The surface covered by this binder was mostly loops, with a few helical residues alongside, on the PPM-type phosphatase domain of probable protein phosphatase 2C 27 from Arabidopsis thaliana. The 77-residue minibinder lay against it with two helices and their connecting loop. All structures and effects on binding were computed predictions, not measurements.

Target: RSGSCAEQGAKQFMEDEHICIDDLVNHLGAAIQCSSLGAFYGVFDGHGGTDAAHFVRKNILRFIVEDSSFPLCVKKAIKSAFLKADYEFADDSSLDISSGTTALTAFIFGRRLIIANAGDCRAVLGRRGRAIELSKDHKPNCTAEKVRIEKLGGVVYDGYLNGQLSVARAIGDWHMKGPKGSACPLSPEPELQETDLSEDDEFLIMGCDGLWDVMSSQCAVTIARKELMIHNDPERCSRELVREALKRNTCDNLTVIVVCF

Starting binder: SDAGLTPEQRVARAAIAIFIQMVPRQAEKMARLTDRSRLNLVRRLLVRQRKLARQLPGHREFQEVIRLYEDIERRLQ

The two are predicted to dock like this:
Amino acid sequence: RSGSCAEQGAKQFMEDEHICIDDLVNHLGAAIQCSSLGAFYGVFDGHGGTDAAHFVRKNILRFIVEDSSFPLCVKKAIKSAFLKADYEFADDSSLDISSGTTALTAFIFGRRLIIANAGDCRAVLGRRGRAIELSKDHKPNCTAEKVRIEKLGGVVYDGYLNGQLSVARAIGDWHMKGPKGSACPLSPEPELQETDLSEDDEFLIMGCDGLWDVMSSQCAVTIARKELMIHNDPERCSRELVREALKRNTCDNLTVIVVCF
Amino acid sequence: SDAGLTPEQRVARAAIAIFIQMVPRQAEKMARLTDRSRLNLVRRLLVRQRKLARQLPGHREFQEVIRLYEDIERRLQ
């Protein structure tokens, strides 16, 4: 069960996209052959136009379920789907391939929660009131990303990849990428983290950097836990998190998804 | 040469070199864009180009690249 809230905020354009599917079996219908398939959520923080975020939102789930590794090796299917999304985005002559997007997805498969992240959105699990981060933000100044970037011939200047982009991983941005198949400092490759859900796991918060630039993971969990204890309504909870981010003067688009377990 | 350059200026010079190397590829991609998309891209790139240039104001080649992108911006506005 989930709810979401998205606001343009202080920016002139809304370039965020999101998807919430609480019941994948019902959503996918007869094409699905896995009875443990449960839910899918995604946050896509677009930049340089709307085309990349829209393309990924529209296509990413299909790329996952159509992959030859699905459903036997779901993590491999998800990784392949991110790469396929990047390559197919580049081939669509109707789209502005200089736009880009981060991608943060949550796939629930039985009691397994699989987070895949390329970019600086963040997924945070609420476990007995404590914040458990299930993704790492891909910022150029992050030590692991900076090492990876520099190994591939890139530089990090003032927190920017090659002095140009504030994220270290993204789908799209083909003005910054070499030919398909080449190793590029700007990577579409997600990092995946799998967690087995227990009775102690209360909810999941997924958000773009508009939320996380003004609010710690623990602060968001504390607010969400209070809201859910009072109202038990994930959509209302997402609205409260957005309202609080706006009060804290966030400068960005806001997208928040709250998933109750 | 790194004569008199701070560590930050050396990194900025490396970022400038990478940008300059990518100019032909960016030109190819811009030729395939609509005027609106091209204007949007040029504006985004200029924000960061200008920040880099302030670190190395005597970098003549990069100043010429910035002027090229500024001319493109003016023609498309």

Each variant was made from, and compared with, the best design so far, called the baseline.

The sequence containing R48K was predicted to bind the target far more loosely. From helix 2, the arginine had formed a salt bridge with target D158, rested against Y160 and Q164, and hydrogen-bonded to the G163 backbone. With lysine, no reliable complex emerged. Charge alone was apparently insufficient, perhaps because lysine lacks arginine's reach and its flat guanidinium group.

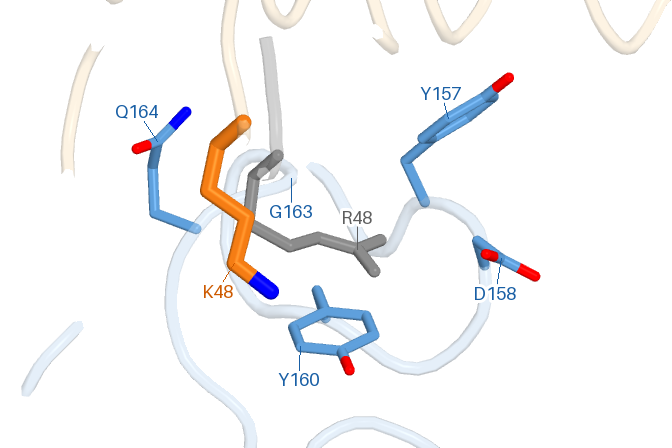
R48K, with the old side chain in gray, the new one in orange, and target Y157, D158, Y160, G163 and Q164 in blue. Dashes in these pictures mark polar contacts in a single prediction; a bond that most other predictions lack is treated as absent in the text.

L45A made predicted binding much weaker. This helix 2 leucine had only grazed target Q164 and H175, yet the alanine variant could not be placed with confidence. Its bulk may have supported the packing around the interface.

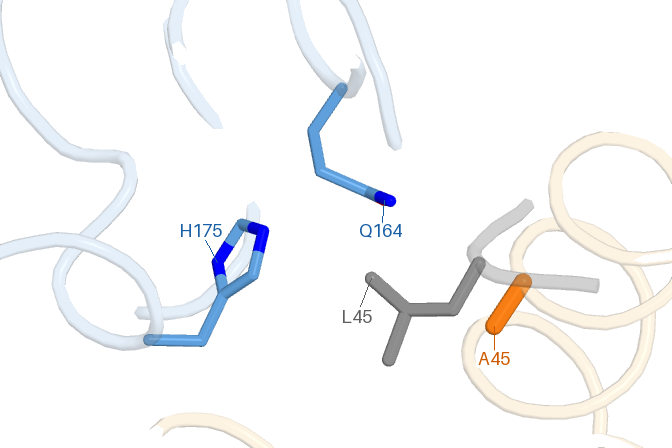
L45A, superimposed on the baseline pose, near target Q164 and H175.

Next came K51A, which left predicted binding about the same. Neither side chain made lasting contact with the target from this helix 2 position. The salt bridge between binder R48 and target D158 disappeared without evident cost.

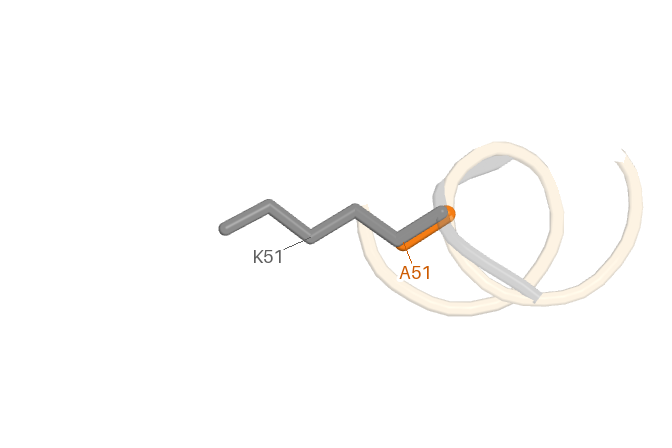
K51A, with no target residue near enough to draw.

Bearing L52I, the binder was expected to bind with much the same strength. Isoleucine kept the leucine's packing from helix 2 against target Y157 and also reached G163, while binder F19 lost contact with target Q164. Either hydrophobic shape seemed acceptable, and leucine stayed.

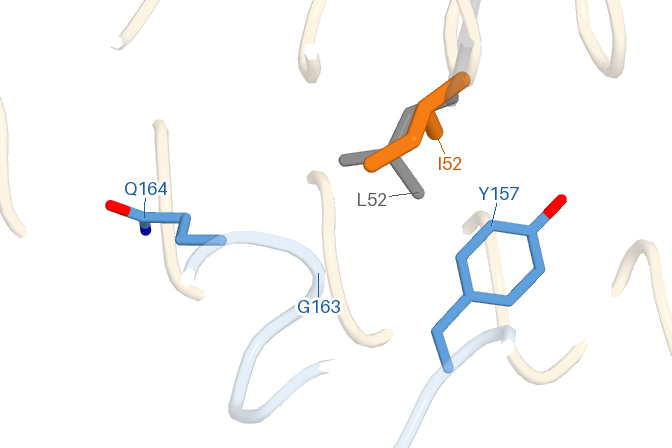
L52I beside target Y157, G163 and Q164.

For the R48I variant, predicted affinity fell steeply, and no trustworthy binding arrangement was found. A short hydrocarbon cannot reproduce arginine's polar contacts with target D158 and G163. Taken with the lysine result, this suggested that the site needed length and hydrogen bonding together.

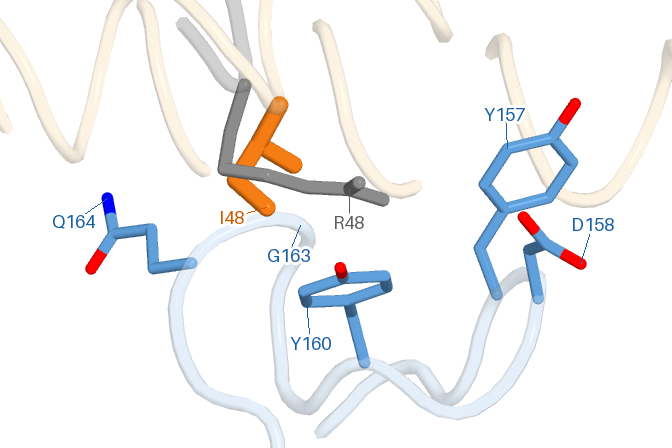
R48I among target Y157, D158, Y160, G163 and Q164.

The modelled complex with A14I was likely far looser than the baseline's. The helix 1 alanine had just brushed target V155, and with isoleucine the binder's placement became uncertain. There was probably too little room for a larger, branched side chain. The starting design was still the baseline.

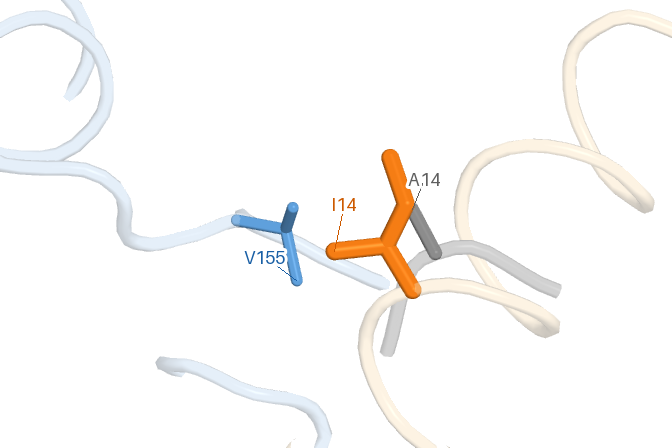
A14I next to target V155.

The sequence containing Q55V was predicted to bind more tightly and became the baseline. Both glutamine and valine, on helix 2, only skimmed target Y157, and binder R48 lost its salt bridge to target D158, so the contacts did not explain the gain.

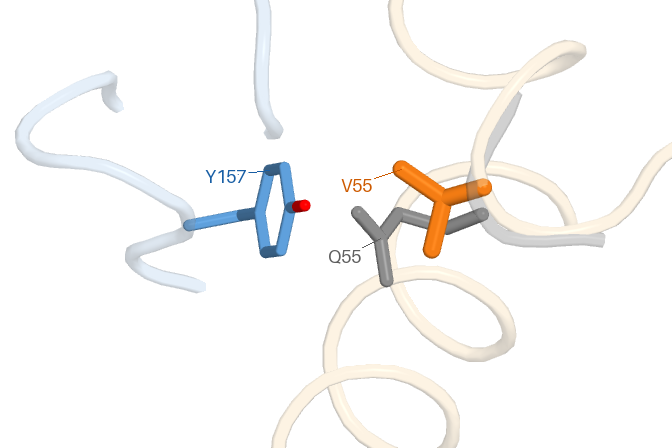
Q55V near target Y157.

L45S made computed binding far weaker. The leucine's light contacts with target Q164 and H175 gave way to a complex that could not be modelled reliably. Serine and alanine differ in polarity but are both small, which pointed to lost volume as the shared problem.

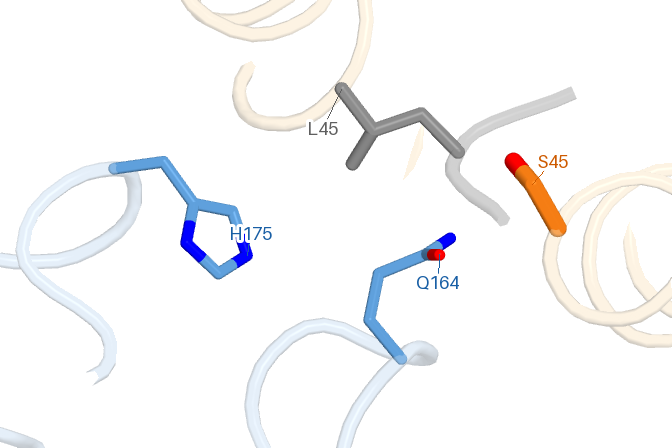
L45S with target Q164 and H175.

Then came F19Q, which helped predicted binding and was carried forward with Q55V. The helix 1 phenylalanine had simply leaned on target Q164. Glutamine kept that packing and added hydrogen bonds to Q164 and the N162 backbone. An amide can both donate and accept hydrogen bonds, so it probably suited this polar loop better than a phenyl ring. Farther along the helix, binder Q26 gained packing against target H175 and a hydrogen bond to its backbone.

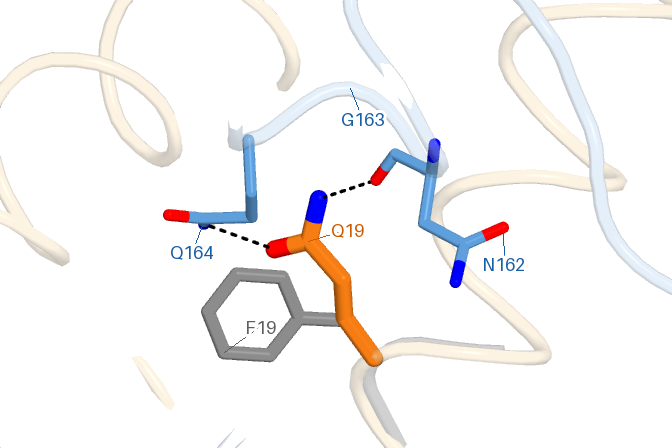
F19Q facing target N162, G163 and Q164.

Bearing K29V, the binder was predicted to bind more strongly, and this mutation joined the baseline. The helix 1 lysine had touched target W174 and hydrogen-bonded to its backbone, whereas valine nestled against target I97 and H175. Binder R25 gave up its contact with target G178 and bonded to the W174 and K177 backbones. The backbone of binder L45 also gained a hydrogen bond to target Q164, though binder Q26 lost its bond to target H175. The benefit plausibly came from adding nonpolar packing while R25 took over the lysine's polar role.

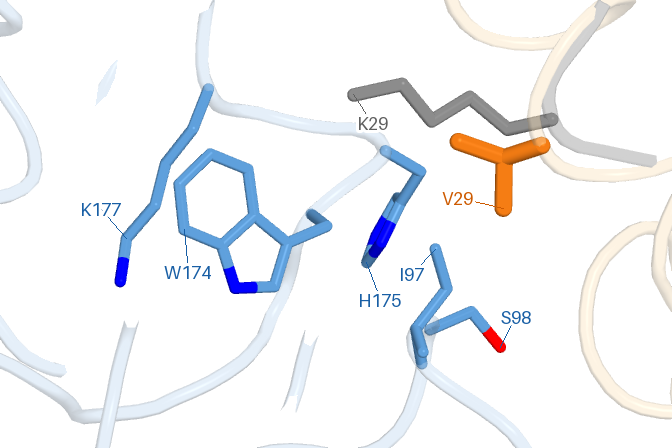
K29V amid target I97, S98, W174, H175 and K177.

For the V11M variant, computed affinity stayed about level with the baseline. Methionine lay against target Y157 from helix 1, as valine had, and its extra length found no new partner. Valine was retained.

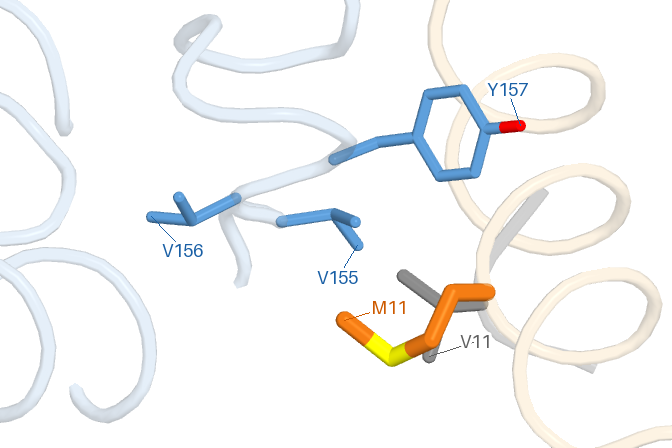
V11M alongside target V155, V156 and Y157.

The modelled complex with R32S was likely about as tight as the baseline's. This helix 1 arginine had hydrogen-bonded to the backbone of target A90 and packed against I97, while serine made only glancing contact with S93 and I97. The arginine stayed, although its contacts appeared dispensable.

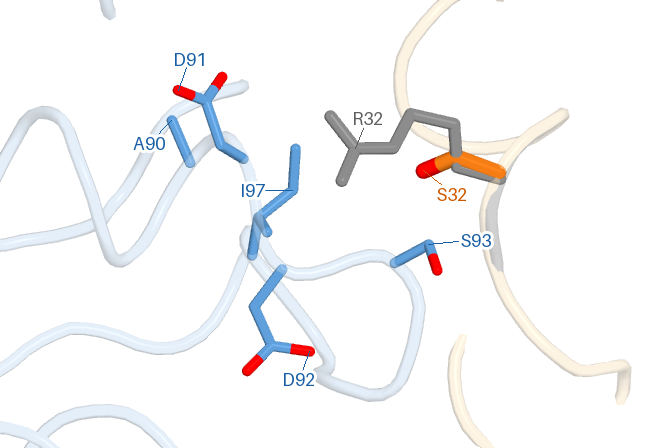
R32S near target A90, D91, D92, S93 and I97.

The sequence containing E8V was predicted to bind with essentially unchanged tightness. The helix 1 glutamate had both hydrogen-bonded to target Y157 and packed against it. Valine kept only the packing, suggesting that the bond added little, as is common where water competes for the same groups.

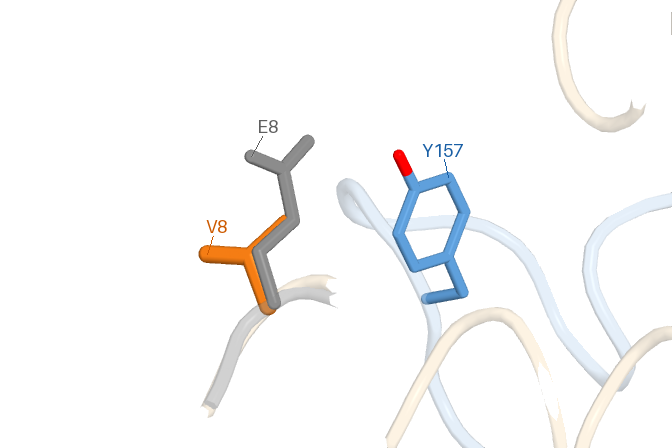
E8V beside target Y157.

E8M made no appreciable difference to predicted binding. Methionine likewise gave up the glutamate's hydrogen bond and stayed against target Y157, so a long, flexible nonpolar side chain seemed to offer no advantage.

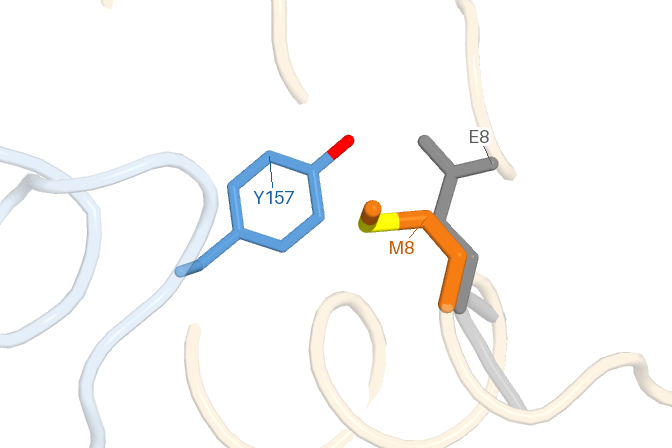
E8M beside target Y157.

As for L45M, it left predicted binding much as it was. Like leucine in the baseline, methionine packed against target Q164 and hydrogen-bonded to it through the binder backbone, and binder Q26 regained its bond to the target H175 backbone. The mutation was not kept, but its contrast with alanine and serine supported a need for hydrophobic bulk here.

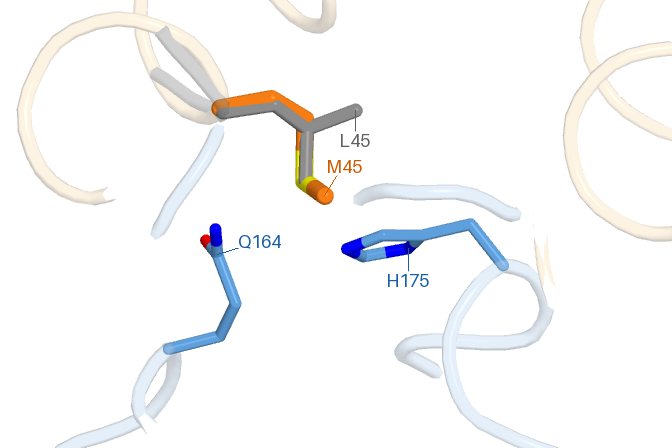
L45M with target Q164 and H175.

Bearing E8F, the binder was expected to bind about as strongly as the baseline. The ring rested on target Y157 without the glutamate's hydrogen bond, and the salt bridge from binder R48 to target D158, which had reappeared in the baseline, was lost again. An aromatic partner for the tyrosine brought no evident benefit, and glutamate stayed.

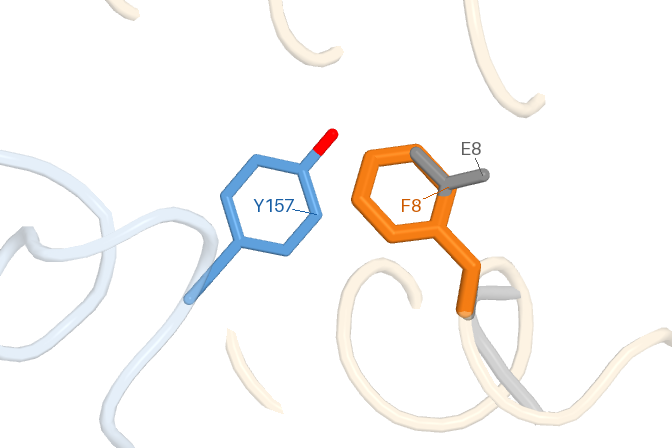
E8F beside target Y157.

The best design overall was F19Q/K29V/Q55V, which had a confidently modelled interface and was predicted to bind far better than the starting binder.

Final binder: SDAGLTPEQRVARAAIAIQIQMVPRQAEVMARLTDRSRLNLVRRLLVRQRKLARVLPGHREFQEVIRLYEDIERRLQ

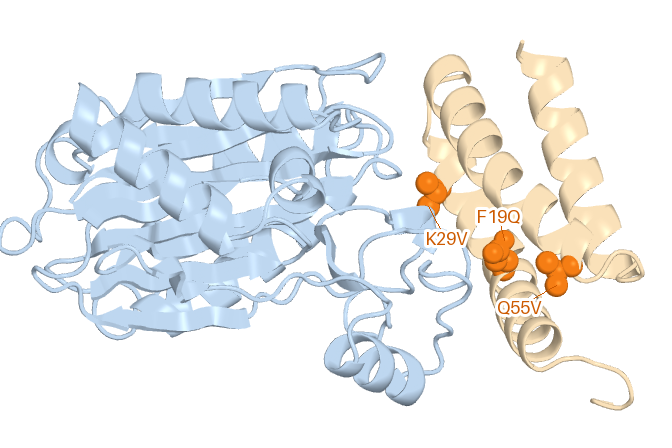
The whole final complex, with the target in pale blue, the binder in pale orange and the F19Q/K29V/Q55V side chains as orange spheres.

Against this target, the predictions favored arginine at binder position 48, facing target D158, Y160 and Q164, although its salt bridge alone did not seem essential. They also favored a bulky hydrophobic residue, leucine or methionine, at position 45 and a small alanine at 14 beside target V155. Along helix 1, they preferred a hydrogen-bonding amide at 19 for target N162 and Q164, and a compact nonpolar side chain at 29 for target I97 and H175. Valine was preferred at 55 for reasons the contacts left unclear. Binder positions 8, 11 and 52 tolerated every replacement tried, each of which kept the packing around target Y157, while 32 and 51 accepted smaller residues. The changes to avoid, by these predictions, were replacing the arginine at 48, even with lysine, shrinking the side chain at 45, and adding branched bulk at 14.